Designing a nanobody against a DUF2493 domain-containing protein

The target, a DUF2493 domain-containing protein: MRILITGSRFWSDRAAVETALRYVAAGLVPEAVTVVHGACPYGGADTIAGDIAARWGCAVDEHPADWDMFGKAAGPIRNQEMVDLGADVCLAFPETGSRGTWDCVRRAENAGIPVGVDYTAIPVPTNAVRLARDVATGNLVQIPWTPLQTNHT

The starting nanobody, numbered sequentially along its chain: QVQLVESGGRLVQTGGSLRLSCAASGDVGRINISGWFRQAPGKEREFVAAIMGKSDPTYYADSVAGRFTISRDNAKNTVALQMNSLKPEDTAIYYCAAIIIEYFGGPYRYWGQGTQVTVSS

Computed backbone of the complex, before any changes:
Amino acid sequence: MRILITGSRFWSDRAAVETALRYVAAGLVPEAVTVVHGACPYGGADTIAGDIAARWGCAVDEHPADWDMFGKAAGPIRNQEMVDLGADVCLAFPETGSRGTWDCVRRAENAGIPVGVDYTAIPVPTNAVRLARDVATGNLVQIPWTPLQTNHT
Amino acid sequence: QVQLVESGGRLVQTGGSLRLSCAASGDVGRINISGWFRQAPGKEREFVAAIMGKSDPTYYADSVAGRFTISRDNAKNTVALQMNSLKPEDTAIYYCAAIIIEYFGGPYRYWGQGTQVTVSS
């Protein structure tokens, strides 16, 4: 299973990242899990997710942006590269002004990768999404986020 | 291993058009990113355009956006750069690049020899 991580370089809530990783990796041994992220040099969600994965014995597949080679296009190219390599799920941890996080989410959605977003650091948008498990298949699926529907399982 | 050969560089007038071509050979099925870069005299090499291997999104430097178009022909293993509305500032050696990305591996970058584009006033 490949889990694509995107999020703010300022993300500090480790417990939120750990809870999301446990949810999507439920029922898998650590050796069956790879965490994929953009290796942001300033820390944040990438560093937290990579550290958790390493401590659990999961593989970590890092894809840093090449700013020297691509300049302003480096972020979008790196995001598309990670999506093109493939992932089973994307977990997003945005903060206000996290345009790179939303760029990665859009590319993941366009590739048919189910996305779960943590909204604790931003206002919930009208087109918000969450992950759910399909009971019949056990597969992760992306569904519209609504607070009124989350209490019935 | 990938080998790249550029062609089509020449002298053109300001406002003119030019098409560059890049022929790829070797491990061409593994190329994840194809691109064009340029180097003017006394300057560092700069990004011009890129096209992804699987999903075909394109990316452009701000200085060429709307004037240049990158395209790929997978049957011929060629990548082209259509350059329109050329300016003296576009004068450079243009390099074709190919990038292979692997799981857990660093990027493998391959470069052509370059082709000279000169835009006269």

All structures and binding outcomes here are computed predictions, not measurements.

Variant 1. The mutations are K54V+Y103R. In the starting design, our first parent, Lys54 in the binder's CDR2 loop rests against target Asp84. Tyr103 in CDR3 touches target Arg2 and Leu85 and hydrogen-bonds to the Leu85 backbone. I'd call this pair a loss for predicted binding. Val54 still meets Asp84, but Arg103 gives up the tyrosine's contacts and brings a positive charge near Arg2. Binder Ser55 also loses both its hydrogen bonds to the target. Charge repulsion and the missing bonds may each contribute.

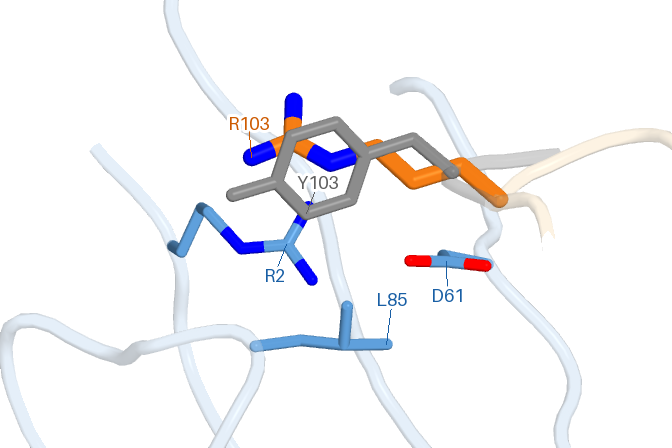
Y103R beside target Arg2, Asp61 and Leu85, with the old side chain gray, the new one orange and target residues blue. These views use one predicted model apiece and draw its polar contacts as dashes; the description keeps to bonds found in a majority of the models.

Variant 2. G105R+R109K alters two CDR3 residues. Gly105 has no lasting target contact, while Arg109 forms a salt bridge with target Asp66 and leans on Met69. When the pair is modeled, the complex is greatly destabilized. No reliable binding geometry emerges, so there are no new contacts to inspect. Lysine preserves the charge, which makes the loss of a flexible glycine a plausible but unproven cause.

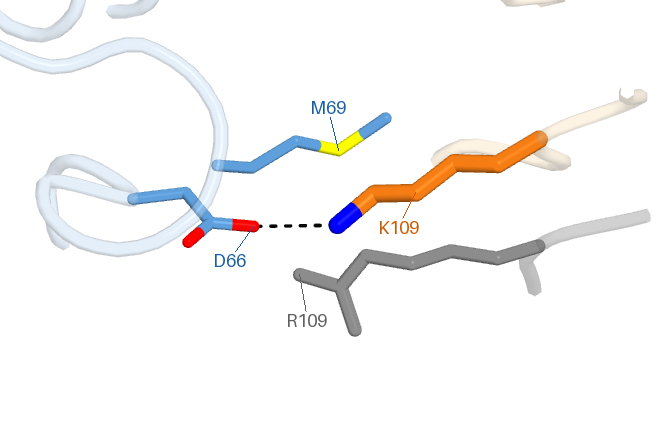
R109K with target Asp66 and Met69.

Variant 3. Consider S55N+F104R. Binder Ser55 hydrogen-bonds to Gln80 and Asp84 on a target helix. Binder Phe104 lies across target strand residues Thr34, Ala59, Val60 and Asp61, and its backbone hydrogen-bonds to Asp61. Of parent and variant, the parent is by far the better predicted binder. The variant cannot be placed with confidence. Arginine may be a poor substitute for the flat ring, or asparagine may not fit where serine does.

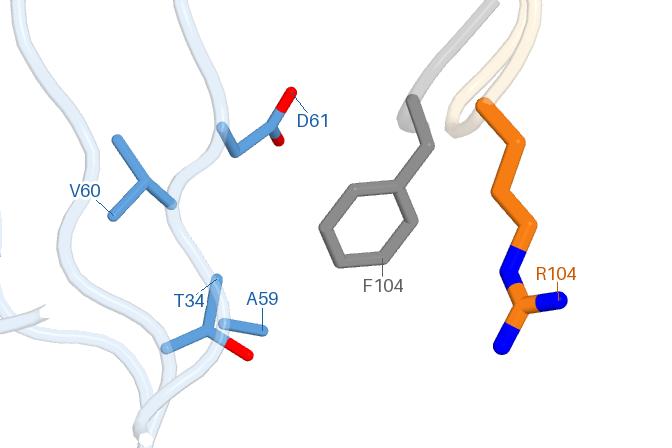
F104R with target Thr34, Ala59, Val60 and Asp61.

Variant 4. I101N+F104A replaces binder Ile101, which touches target Glu81, and removes the Phe104 ring from the target strands. Binding is predicted to be about level with the parent, which we keep. Asn101 hydrogen-bonds to target His63 and Glu81, and binder Ile33 settles against target Ile77. Ala104 makes no steady contact, and binder Ser55 and Tyr103 each lose a hydrogen bond. Gains around position 101 may offset these losses: a neutral result can hide opposing effects.

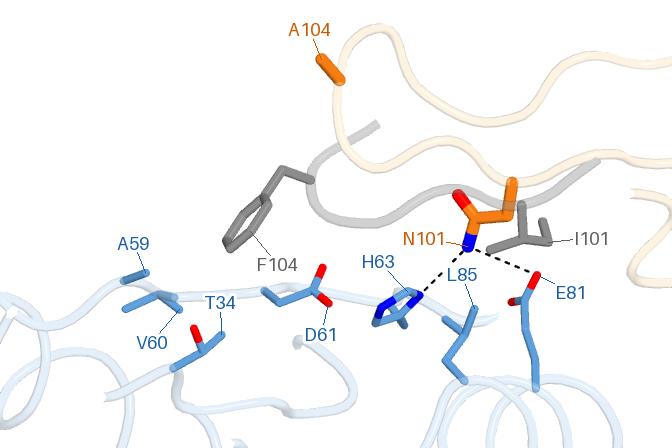
I101N+F104A with target residues including Thr34, Asp61, His63 and Glu81.

Variant 5. S55Y+Y103N changes the serine that bonds to target Gln80 and Asp84, and the tyrosine beside target Arg2 and Leu85. Set against the parent, the variant is far inferior in predicted binding. Its position on the target is uncertain. A bulky ring at 55 could crowd the helix, while a short asparagine at 103 might not reach the Leu85 backbone.

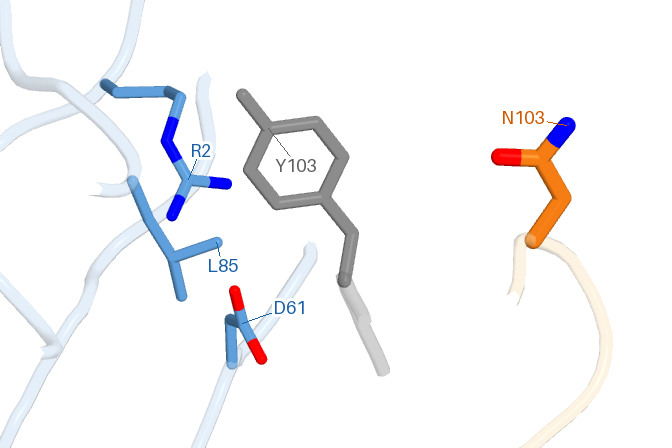
Y103N laid onto the parent's pose, with target Arg2, Asp61 and Leu85.

Variant 6. Y103R+R109H involves the same tyrosine by target Arg2 and Leu85, along with the arginine paired with target Asp66. I'd call it a heavy loss for predicted binding. The model finds no convincing arrangement of the complex. Histidine is shorter than arginine and mostly uncharged at neutral pH, so it probably cannot maintain the salt bridge, although its effect is not isolated.

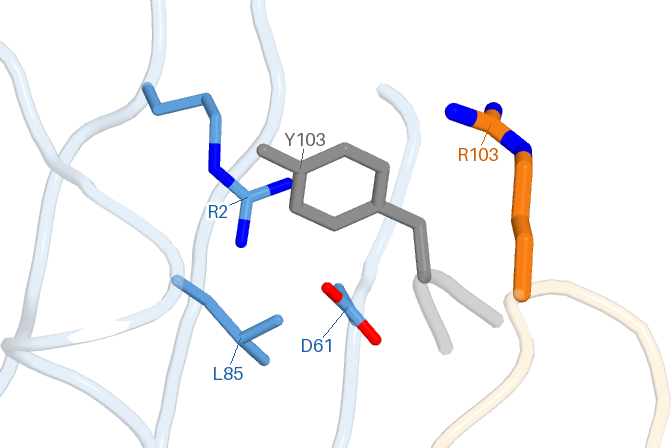
Y103R laid onto the parent's pose, with target Arg2, Asp61 and Leu85.

Variant 7. I101L+Y103S swaps the isoleucine against target Glu81 for its isomer, and the tyrosine against target Arg2 and Leu85 for serine. Once these mutations are modeled, the complex is much less stable. No dependable contacts can be read. Serine keeps a hydroxyl but lacks tyrosine's reach and surface, which may matter, as may leucine's different branching.

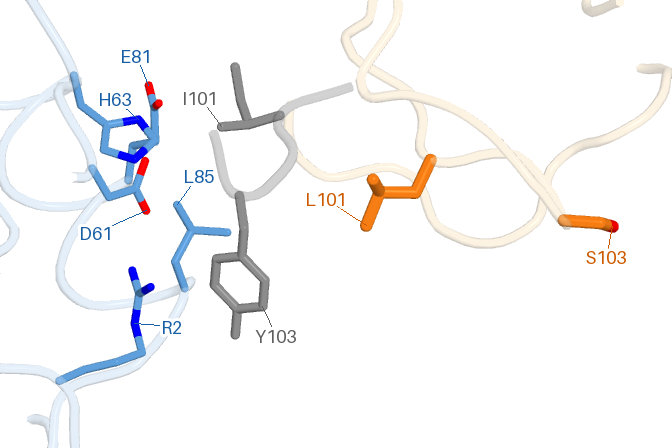
I101L+Y103S overlaid on the parent's pose, with target residues including Arg2, His63, Glu81 and Leu85.

Variant 8. K54G+F104Y removes the side chain touching target Asp84 and adds a hydroxyl to the ring lying on the target strands. Between the two designs, the prediction strongly prefers the parent. The variant has no well-defined docking position. The hydroxyl might be hard to accommodate against the strands, or glycine might make CDR2 too mobile.

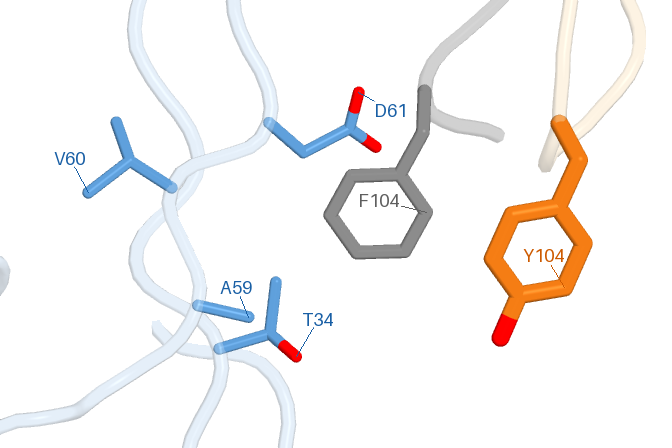
F104Y overlaid on the parent's pose, with target Thr34, Ala59, Val60 and Asp61.

Variant 9. I33N+I101H makes two binder isoleucines polar. Ile33 in CDR1 only grazes target Ile77 and Glu81, and Ile101 rests on Glu81. The variant is expected to bind far more loosely than the parent. Its geometry is too uncertain to interpret. Since variant 4 tolerates Asn101, polarity alone at that position is an unlikely explanation. Histidine's bulk or a structural role for Ile33 could be responsible.

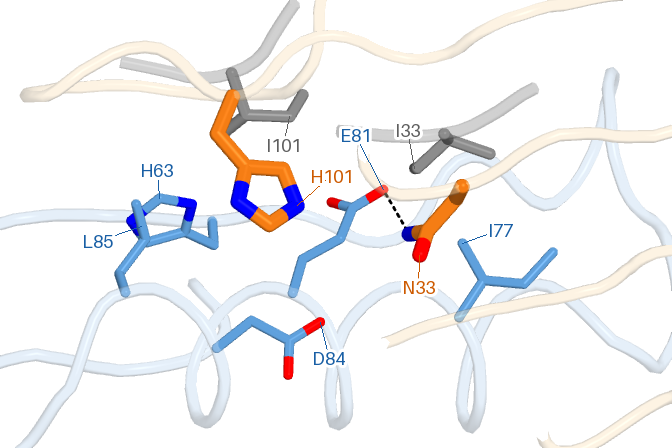
I33N+I101H with target His63, Ile77, Glu81, Asp84 and Leu85.

Variant 10. Y103R+R109K replaces the tyrosine touching target Arg2 and Leu85 and the arginine touching target Asp66 and Met69. Compared with the parent, its predicted binding is far superior, and it becomes the new parent. Lys109 keeps the salt bridge and the Met69 contact. Arg103 lies against Arg2 despite their like charges, touches Leu85 and bonds to its backbone, while binder Ser55 loses its bond to target Gln80. These contacts do not explain so large a gain. Each mutation also appears in a losing pair (variants 1, 2 and 6), so the accompanying mutation seems to matter, and neither earns the credit alone.

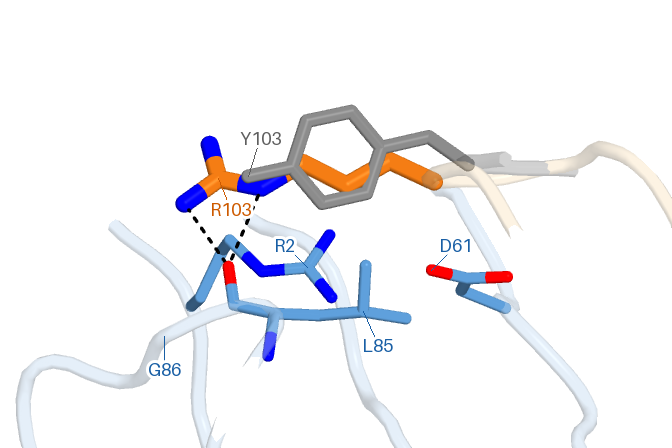
Y103R with target Arg2, Asp61, Leu85 and Gly86.

Variant 11. R103Y+K109Y restores tyrosine beside target Arg2 and Leu85 and replaces the lysine paired with target Asp66. I'd call this a large setback for predicted binding. Tyr103 makes its original contacts. Tyr109 still touches target Met69 but offers Asp66 only a neutral hydrogen bond, and binder Ile99 loses contact with Met69. Giving up the salt bridge is a likely cost, though the reversion at 103 may also count.

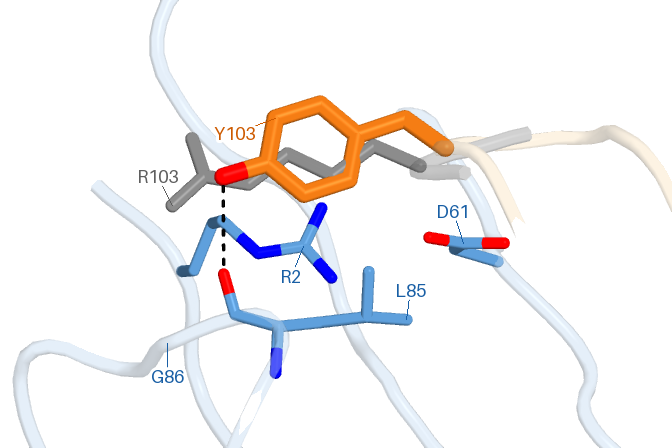
R103Y with target Arg2, Asp61, Leu85 and Gly86.

Variant 12. G29S+G53S replaces glycines in CDR1 and CDR2, neither in steady contact with the target. When the pair is modeled, the complex is stabilized, and both mutations are carried forward. The serines make no steady target contact either, so the interface offers no direct explanation. Serine allows fewer backbone conformations than glycine and may help hold the loops in their binding shape.

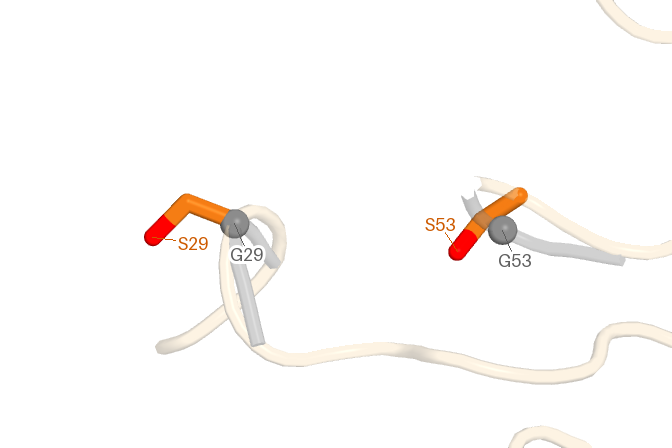
G29S+G53S, with no target residue near enough to draw.

Variant 13. N32S+D56G changes Asn32 in CDR1 and Asp56 in CDR2, both without a persistent partner on the target. Of the two designs, the variant is the better predicted binder, and it takes over as parent. Neither new residue gains a lasting contact, so the reason is again uncertain. Removing a negative charge from CDR2 might ease its approach to the target helix bearing Glu81 and Asp84, or the loops may simply settle differently.

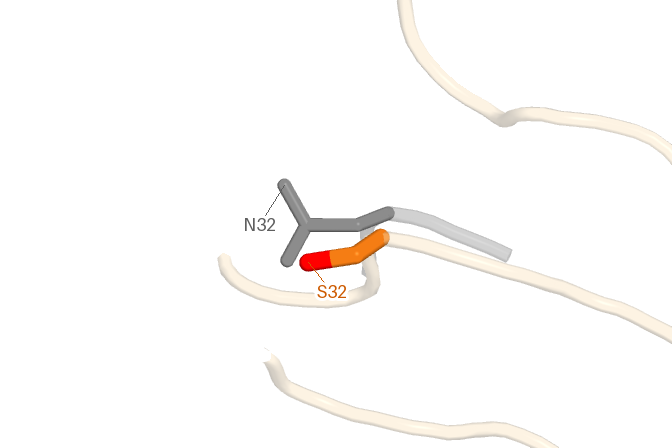
N32S, with no target residue near enough to draw.

Variant 14. M52P+K109Y alters binder Met52, which lies against target Gln80 and Glu81, and the lysine bridging to target Asp66. Expected binding is much looser than the parent's. Pro52 has no steady contact, and its CDR2 neighbors let go too: Ser55 loses its bonds to target Gln80 and Asp84, both present in this parent, and Pro57 leaves Gln80. Tyr109 again trades the salt bridge for a hydrogen bond. Proline probably distorts CDR2, so both sites may contribute.

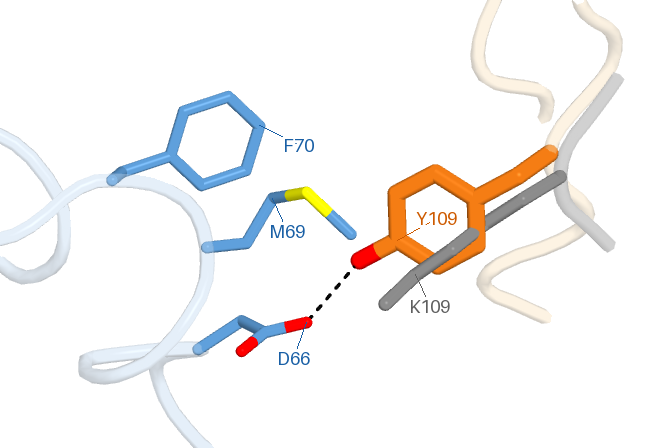
K109Y with target Asp66, Met69 and Phe70.

Variant 15. P57V+F104G changes the proline against target Gln80 and the phenylalanine spanning the target strands. Set beside the parent, the variant is inferior in computed binding. Val57 still touches Gln80, though binder Ser55 loses its bond there, and binder Tyr59 gains one to the backbone of target Pro76. Gly104 keeps only the backbone bond to target Asp61. The missing ring is a plausible cost, here without the Asn101 that may compensate in variant 4.

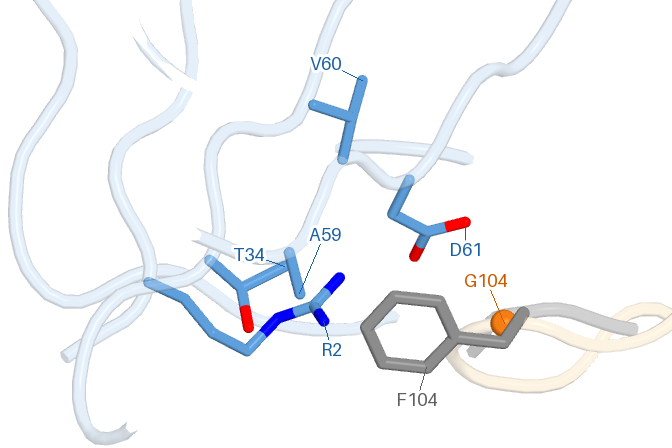
F104G with target Arg2, Thr34, Ala59, Val60 and Asp61.

Variant 16. Y59D+I99R introduces two charges. Binder Tyr59 covers target Ala73, Pro76, Ile77 and Arg107 and hydrogen-bonds to Arg107, while binder Ile99 sits against target Met69 and Phe70. I'd call the result a severe loss in predicted affinity. Asp59 retains only the Ile77 contact. Arg99 keeps Phe70 and forms salt bridges with target Asp66 and Glu81. The new bridges apparently cannot repay the lost nonpolar packing and the cost of stripping water from charged groups.

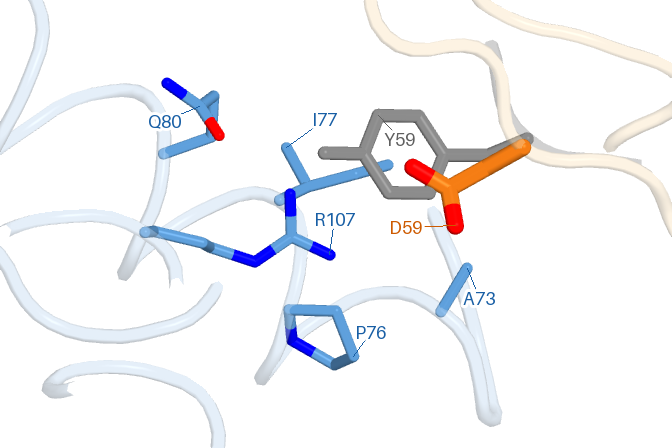
Y59D with target Ala73, Pro76, Ile77, Gln80 and Arg107.

Variant 17. R103Y+F104L changes neighbors in CDR3: the arginine on target Arg2 and Leu85, and the ring on the target strands. With both modeled, the complex is destabilized. Tyr103 touches Arg2 but not Leu85. Leu104 keeps its packing and backbone bond with target Asp61 but misses Thr34, Ala59 and Val60, and binder Tyr59 no longer rests against target Arg107. The smaller contact surface probably accounts for the decline.

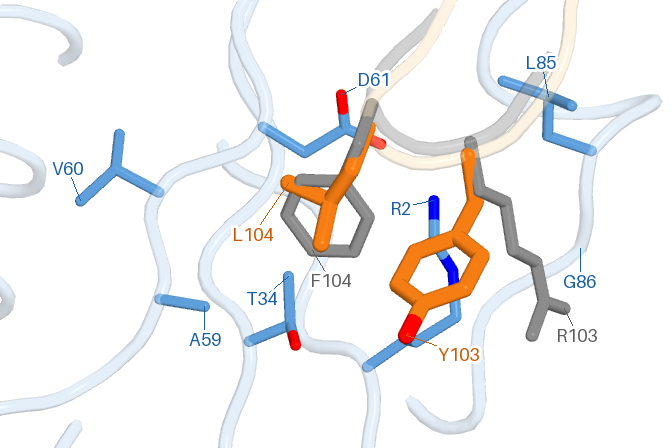
R103Y+F104L with target residues including Arg2, Thr34, Val60, Asp61 and Leu85.

The best design overall is variant 13, which carries G29S+N32S+G53S+D56G+Y103R+R109K. It is predicted to bind far better than the start, and its interface is modeled with confidence.

Its sequence: QVQLVESGGRLVQTGGSLRLSCAASGDVSRISISGWFRQAPGKEREFVAAIMSKSGPTYYADSVAGRFTISRDNAKNTVALQMNSLKPEDTAIYYCAAIIIERFGGPYKYWGQGTQVTVSS

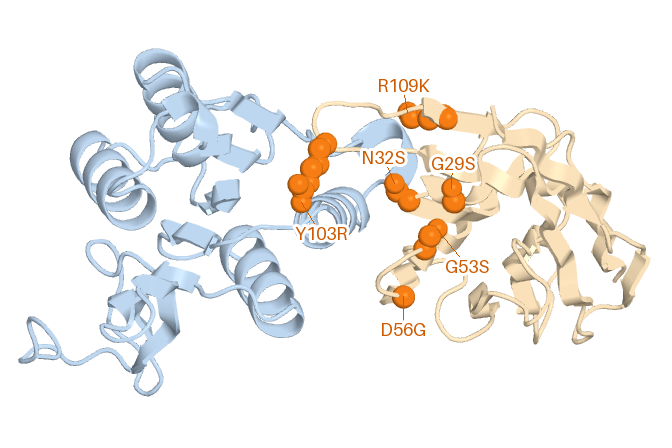
The whole final complex, with the target pale blue, the binder pale orange and side chains that differ from the start as orange spheres.

What does this target want from a binder? The predictions favor nonpolar cover for target Met69 and Phe70, shared among binder Phe37, Phe47, Ile99 and Trp111, with binder Tyr59 extending over target Ala73, Pro76 and Ile77. Two salt bridges accompany this patch, from binder Asp62 to target Lys72 and from binder Lys109 to target Asp66. The framework positions are never varied, so their importance is inferred from contacts alone.

Along target Gln80, Glu81 and Asp84, the favored CDR2 has Met52 and Pro57 for packing and a small hydrogen-bonding serine at 55. In CDR3, the predictions favor isoleucine at 101, with asparagine a possible alternative, phenylalanine at 104, and a side chain at 103 long enough to reach the backbone of target Leu85. Arg103 together with Lys109 does best. Loop positions without steady contacts also deserve attention, as the paired mutations at 29 and 53 and at 32 and 56 show.

The predictions argue against losing the positive charge at 109, shortening 103, placing charges at 59 and 99, or putting proline at 52, a larger residue at 55 or arginine at 105. No variant that replaces Phe104 improves on its parent. Because every variant changes two residues, each of these single-position preferences remains an inference.